# Minibinder replacements against an Acidobacteriota PD(D/E)XK endonuclease domain protein

Target sequence: MNRKLKNTKRCGERSEAAFLHKASELGFGVAKPWGDSERYDFILDNGRRLLRVQVKATDCLRARAYETRATYTVGKGRAVYGPKDIDFLVAHVIPLDLWYVLPVRVCMPAPMLRFYPHRKAKLMRLEKYREAWHLMGAKFRGAACKKQVPHR

Starting 87-residue minibinder: GLKELIEIYEDRKKEYPKGLSKRHKEIAERILELLKEGKLEEAEELLKELKKERPKMSSVMRDIVDMMEMYLKRKLKKKGGEDEEDD

Backbone model:
């Protein structure tokens, strides 16, 4: 039984569910493409634009970084996501429940992205994209979703 | 800072033994020594030479090179007398 591959698929599916919840909370319209042929997981409607979004997840800390691939499979090889494929790559650092919101051009041309959420230094160029949901033009900061109302 | 850059580099050597070619390690370690000695301009020149090989680098080494470049940009900017604008 290949537990590593199975666990990775489940982590990705859980992060997509978490993304859906987060995007809904922030006021985006959320749609998922029919089937699995598209190179993006979601379409987000921010009231002005439709954005193609790829969601990635990582729970593997190596050498002080969480890593995820910014590639997709093409035949026997891999290609780096570009503006023809997606508008944003959104990465979930699962153990910290931390999101990086990356315009696709920020990801290019790197096939691997590394996040350093435990660091404060400005050496790490992606760290300014922590929770950068404003880059996708959220309608509201979550005010439309109730936060303190108990459900009974 | 430089201490963190060195720590990340050393962790990368241990965790990714196939991700760093012998040539790239030798050049990177020389750059780190120059930085420890405060020889920023010499480190920058050597980094420029290393960057010419970026298409042949692993992503592990490319990330280290990017960090070195950002460190040097910040240090040379401060040496030039500019304030602490957005560290």
């Amino acid at each position: 039984m290949n537990r590593k591959l199975k666990n990775t698929k489940r982590c990705g599916e859980r992060s997509e569910a978490a993304f859906l919840h987060k995007a809904s909370e922030l006021g985006f319209g959320v749609a998922k493409p029919w089937g699995d042929s598209e190179r993006y997981d979601f379409i987000l409607d921010n009231g002005r634009r439709l954005l193609r979004v790829q969601v990635k997840a990582t729970d593997c800390l190596r050498a002080r970084a969480y890593e995820t691939r910014a590639t997709y499979t093409v035949g026997k090889g891999r290609a780096v996501y570009g503006p023809k494929d997606i508008d944003f790559l959104v990465a979930h650092v699962i153990p910290l429940d931390l999101w990086y919101v990356l315009p696709v051009r920020v990801c290019m041309p790197a096939p691997m992205l590394r996040f350093y959420p435990h660091r404060k230094a400005k050496l790490m160029r992606l760290e300014k994209y922590r929770e950068a949901w404003h880059l996708m033009g959220a309608k509201f900061r979550g005010a439309a979703c109730k936060k303190q109302v108990p459900h009974r | 800072g430089l201490k963190e850059l060195i720590e990340i580099y050393e962790d990368r050597k241990k965790e990714y033994p196939k991700g760093l070619s012998k040539r790239h390690k030798e050049i990177a370690e020389r750059i780190l020594e120059l930085l420890k000695e405060g020889k920023l301009e010499e480190a920058e020149e050597l980094l420029k030479e290393l960057k010419k090989e970026r298409p042949k680098m692993s992503s592990v080494m490319r990330d280290i090179v990017d960090m070195m470049e950002m460190y040097l940009k910040r240090k040379l900017k401060k040496k030039g007398g500019e304030d602490e604008e957005d560290d």

The target is a PD(D/E)XK endonuclease domain-containing protein from unclassified Acidobacteriota, possibly one domain of it. The site comprises strand residues R62, E67, M112 and R114, and loop residues A63, R64, P111, Y116, R119 and A121 through R125.

All structures and binding effects here are computed, not measured. Each candidate is built on and compared with the template, the best design so far. The first template is the starting binder, which has no reliable pose.

## S59Q and D86E

The predicted verdict on S59Q with D86E is detrimental. They lengthen a polar side chain in binder helix 4 and an acid in the tail loop. Neither design docks reliably, so contacts cannot explain the decline. The template stays.

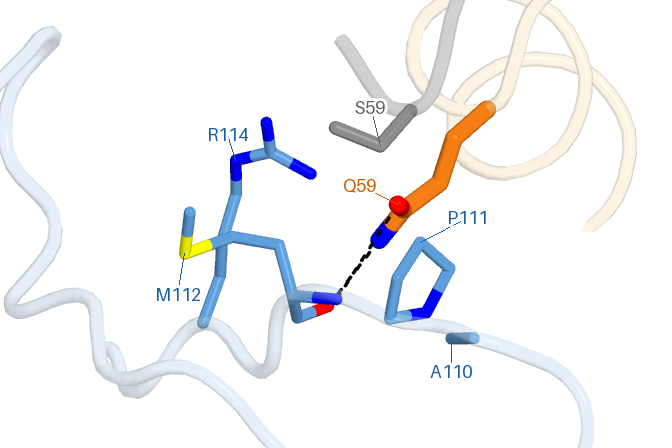
S59Q near target P111, M112 and R114, with the old side chain gray, the new one orange and target residues blue. These views use one predicted model apiece and draw its polar contacts as dashes; the description keeps to bonds found in a majority of the models.

## L5V

The model says L5V leaves binding about where it was. This smaller hydrophobic side chain in binder helix 1 still gives no settled pose, and it is not kept.

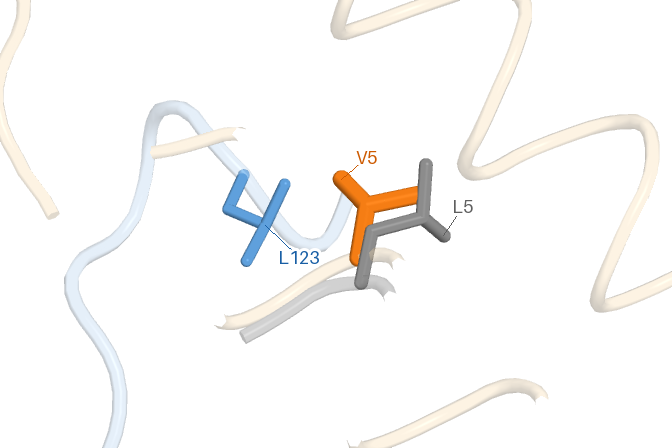
L5V with target L123.

## D86M

D86M is a probable wash for predicted binding. Removing one charge from the binder's acidic tail leaves the docking just as uncertain, and the template is unchanged.

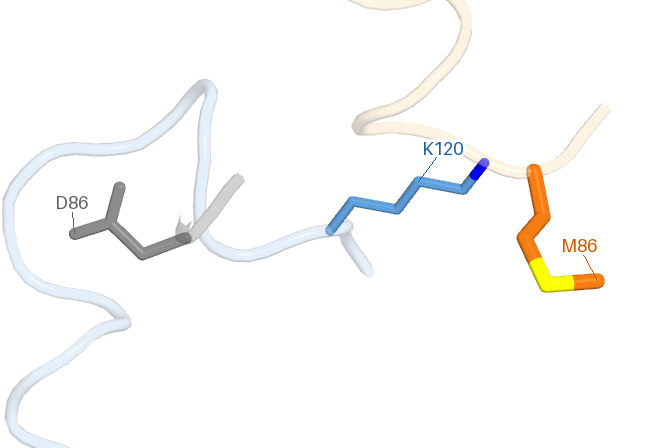
D86M with target K120, the old binder laid onto the new pose.

## R12F

What R12F does to predicted binding is strengthen it greatly. A credible pose appears, with the new ring in binder helix 1 resting against target A63 and R114. The replacement probably both removes a positive charge facing an arginine-rich surface and supplies a flat packing face. This candidate becomes the template.

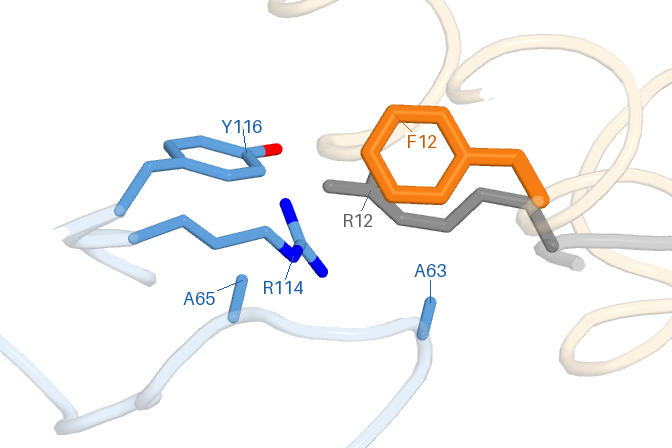
R12F with target A63, R114 and Y116.

## F12Y and R74P

With F12Y and R74P built in, the binder is expected to be a looser partner. Binder Y12 keeps target A63 and hydrogen bonds to Y116, but loses the packing on R114. In helix 4, binder R74 lay against the like-charged target K122, whereas proline makes no lasting contact and may distort the helix. Either replacement could be responsible, and neither is kept.

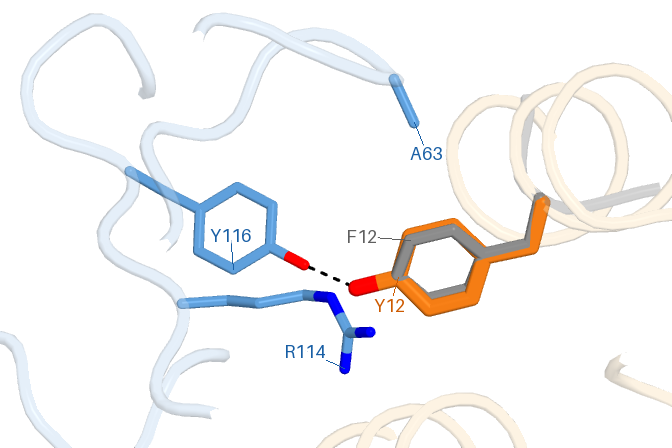
F12Y with target A63, R114 and Y116.

## D63K and R74Y

There is reason to expect that D63K with R74Y makes binding much weaker. The pose becomes unreliable. Binder D63, in helix 4, formed a salt bridge with target R114, so lysine plausibly turns attraction into repulsion. The effect of tyrosine at binder position 74, previously beside target K122, cannot be separated out. The template stays.

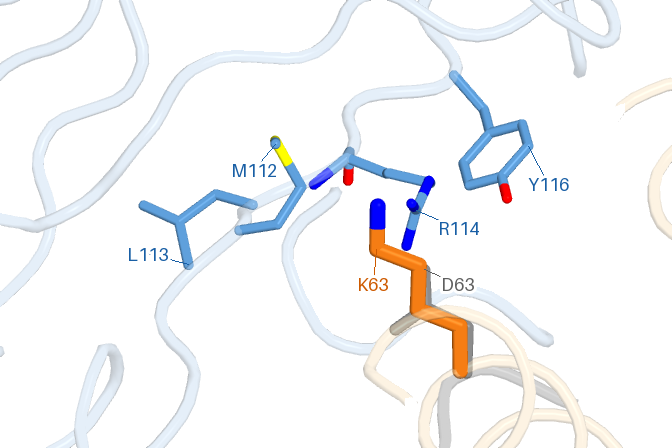
D63K with target M112, R114 and Y116, the variant laid onto the earlier pose.

## S59E and M67F

For S59E with M67F, both in helix 4, the computed verdict is unfavorable. Binder S59 made backbone and side-chain hydrogen bonds with target R114, while glutamate instead pairs with target R69 and touches P111. Binder F67 meets target Y116 and L123, as methionine did.

Binder E15 gains packing on target R62, but I8, D66 and Y71 lose contacts with target R119, R125 and L123, respectively. The larger side chains may shift the whole binder, and both are dropped.

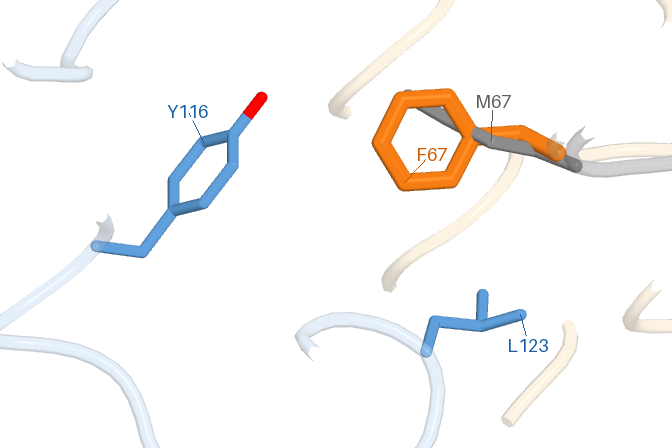
M67F with target Y116 and L123, the old binder laid onto the new pose.

## E7Q and R62K

The model says E7Q with R62K weakens the interface. Binder E7, in helix 1, gives up its salt bridge with target R119, and glutamine lies against target R64 instead. Binder R62, in helix 4, only grazed target P109 through P111, and lysine holds no contact. The lost charge pair is the likelier cause. The template stays.

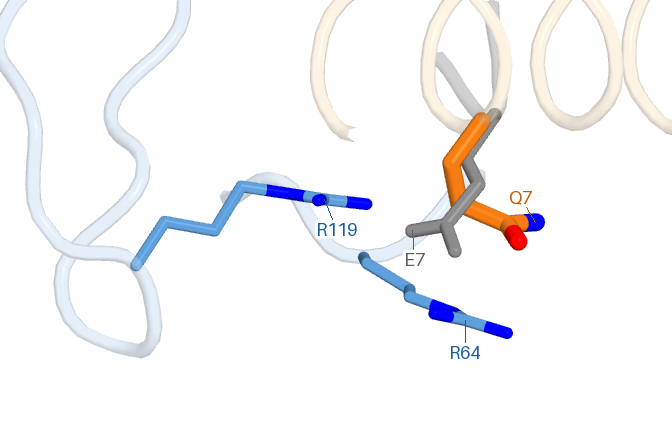
E7Q with target R64 and R119.

## E4L and R62E

E4L with R62E is a probable impairment in the model. Binder E4, in helix 1, packed against target R119 and M124 and formed a salt bridge with R119. Leucine covers R119 and L123 without that bridge, while binder E62 finds no stable partner. Binder M67 gains target M124, but I8 loses target R119. The contacts single out no cause, and neither replacement is kept.

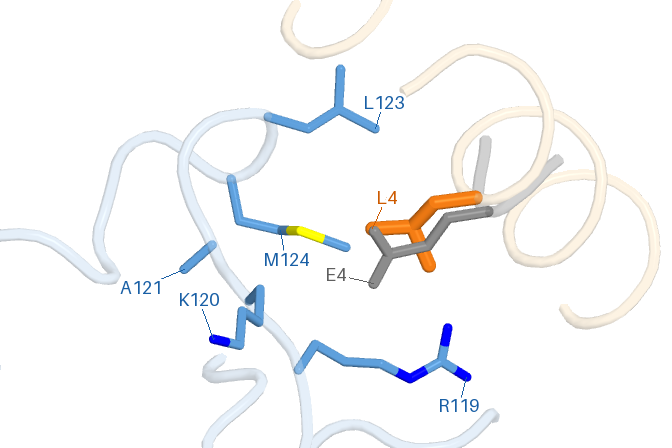
E4L with target R119, L123 and M124.

## E7L and I8E

What E7L and I8E do to predicted binding is weaken it sharply, leaving no dependable pose. Leucine cannot reproduce binder E7's salt bridge with target R119. Glutamate puts a charge where binder I8 packed against target R119 and M124, which may be costly beside methionine. The template stays.

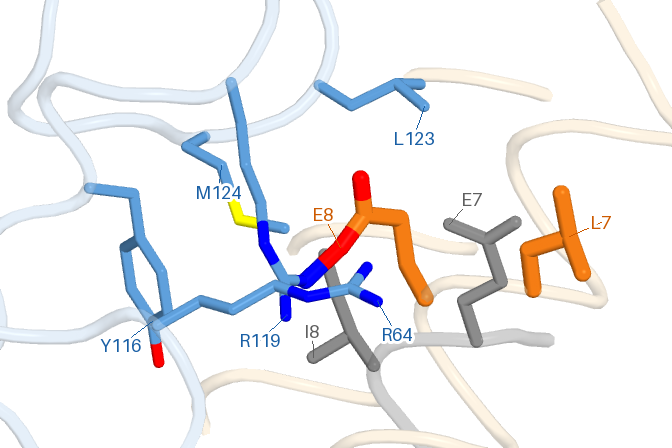
E7L and I8E with target R64, R119 and M124.

## E4I

With E4I alone, the binder is predicted to be an essentially unchanged partner. Isoleucine trades the salt bridge with target R119 and contact with M124 for packing on R119, A121 and L123. The new hydrophobic contact seems to offset the lost charge pair. It is not adopted here.

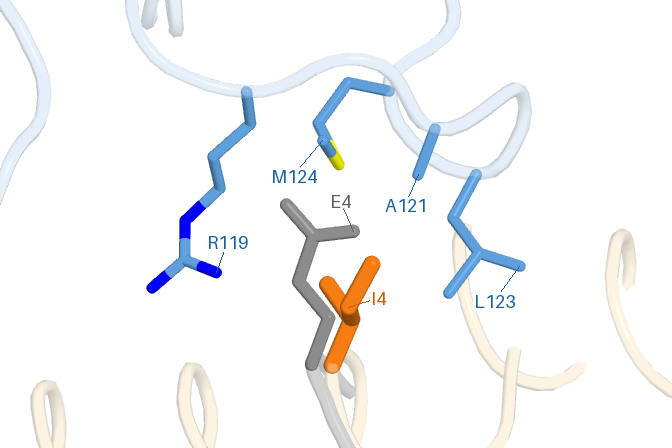
E4I with target R119, A121 and L123.

## E4I and I8V

There is reason to expect that E4I with I8V makes binding stronger. Binder I4 rests on target R119 and A121. V8 only brushes target Y116, R119 and M124, the last two of which I8 packed against, and binder M67 now reaches M124.

Since E4I alone is neutral, the gain points to I8V, at least alongside I4. The shorter side chain may let its neighbors settle better. Both enter the template.

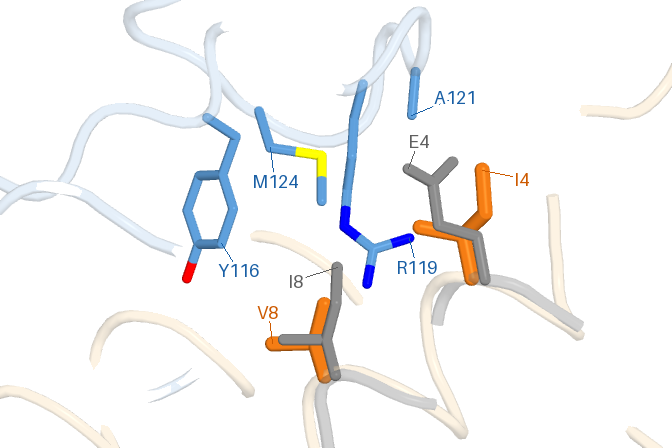
E4I and I8V with target Y116, R119, A121 and M124.

## D11S and E15N

The predicted verdict on D11S with E15N is strongly detrimental, and the pose is no longer trustworthy. Both helix 1 acids packed on target A63. Binder D11 also formed a salt bridge with target R64, and E15 a backbone hydrogen bond with target R62. Losing two negative charges beside these arginines probably explains the drop. The template stays.

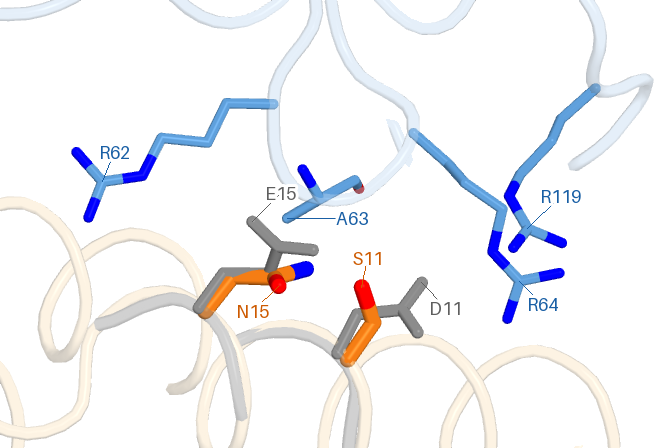
D11S and E15N with target R62, A63 and R64, the variant laid onto the earlier pose.

## R62L and Y71V

The model says R62L with Y71V strengthens the interface. Binder R62 skimmed target P109, whereas leucine sits against P111, a suitable nonpolar partner. Further along helix 4, valine keeps only a light touch on target L123, where tyrosine packed.

Binder I4 moves from target A121 to L123, M67 loses target M124, and R74 no longer lies close to the like-charged target K122. Better packing and less repulsion may both help, but neither replacement is tested alone. Both join the template.

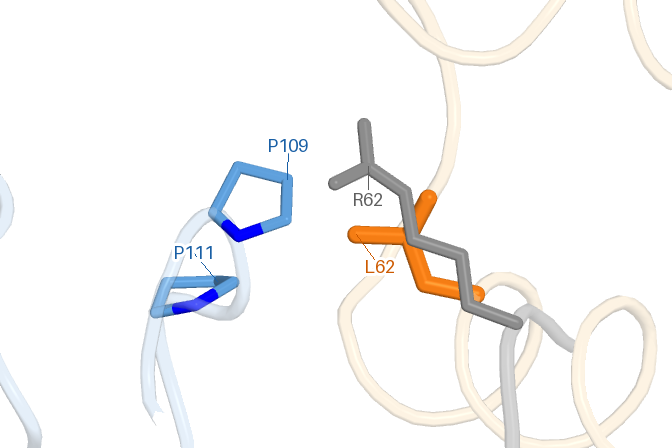
R62L with target P109 and P111.

## F12L and D66E

F12L with D66E is a probable setback for predicted binding. Binder L12 keeps target A63 but loses R114, and I4 loses target M124. In helix 4, the longer E66 turns a faint contact with target R125 into packing and a salt bridge. Binder E15 likewise packs and pairs with target R62, and Y16 packs on target E67.

These gains do not rescue the candidate, so the template stays. As with tyrosine at position 12, lost packing on R114 is a plausible cause.

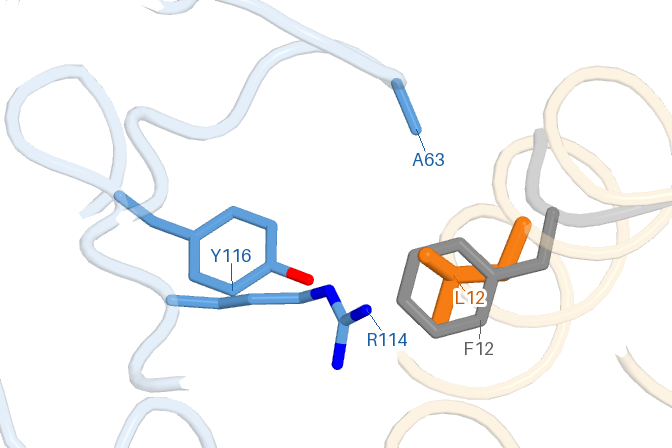
F12L with target A63, R114 and Y116.

## E15F and D63K

What E15F and D63K do to modelled binding is weaken it severely, with no reliable pose left. Phenylalanine replaces an acid that contacted target R62 and A63, and lysine removes the salt bridge with target R114. Both candidates carrying D63K lose their pose, which implicates it without isolating it. Neither replacement is kept.

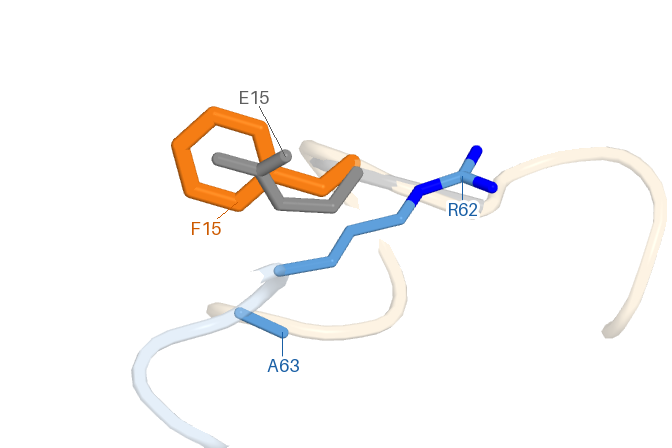
E15F with target R62 and A63, the variant laid onto the earlier pose.

## The final design

The best design carries E4I, I8V, R12F, R62L and Y71V. It is predicted to bind far better than the start, with a confidently modelled interface.

Final sequence: GLKILIEVYEDFKKEYPKGLSKRHKEIAERILELLKEGKLEEAEELLKELKKERPKMSSVMLDIVDMMEMVLKRKLKKKGGEDEEDD

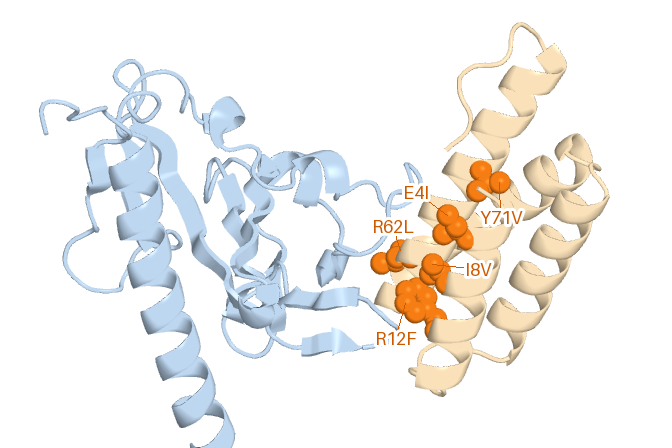
The final complex, with the target pale blue, the binder pale orange and side chains that differ from the start as orange spheres.

## What this target wants

The predictions favor nonpolar packing combined with acids facing the target's arginines. The clearest preference is phenylalanine at binder position 12, against target A63 and R114. Binder E7, D11 and D63 pair with target R119, R64 and R114, respectively. Binder S59 hydrogen bonds to target R114, while E15 and the loop residue Y16 engage target R62, with Y16 also bonding to target E67.

Hydrophobic side chains suit the rest: binder I4 on target L123 and M124, L62 on P111, M67 on Y116 and L123, and M70 on L123 and R125. The compact valines at binder positions 8 and 71 also fit.

The predictions disfavor positive charge at binder positions 12 and 63, removal of the acids at 7, 11 and 15, a charge at 8, and added bulk at 59 and 67. Apart from position 12, these warnings rest on paired replacements and are less certain individually. A new salt bridge alone does not guarantee better predicted binding.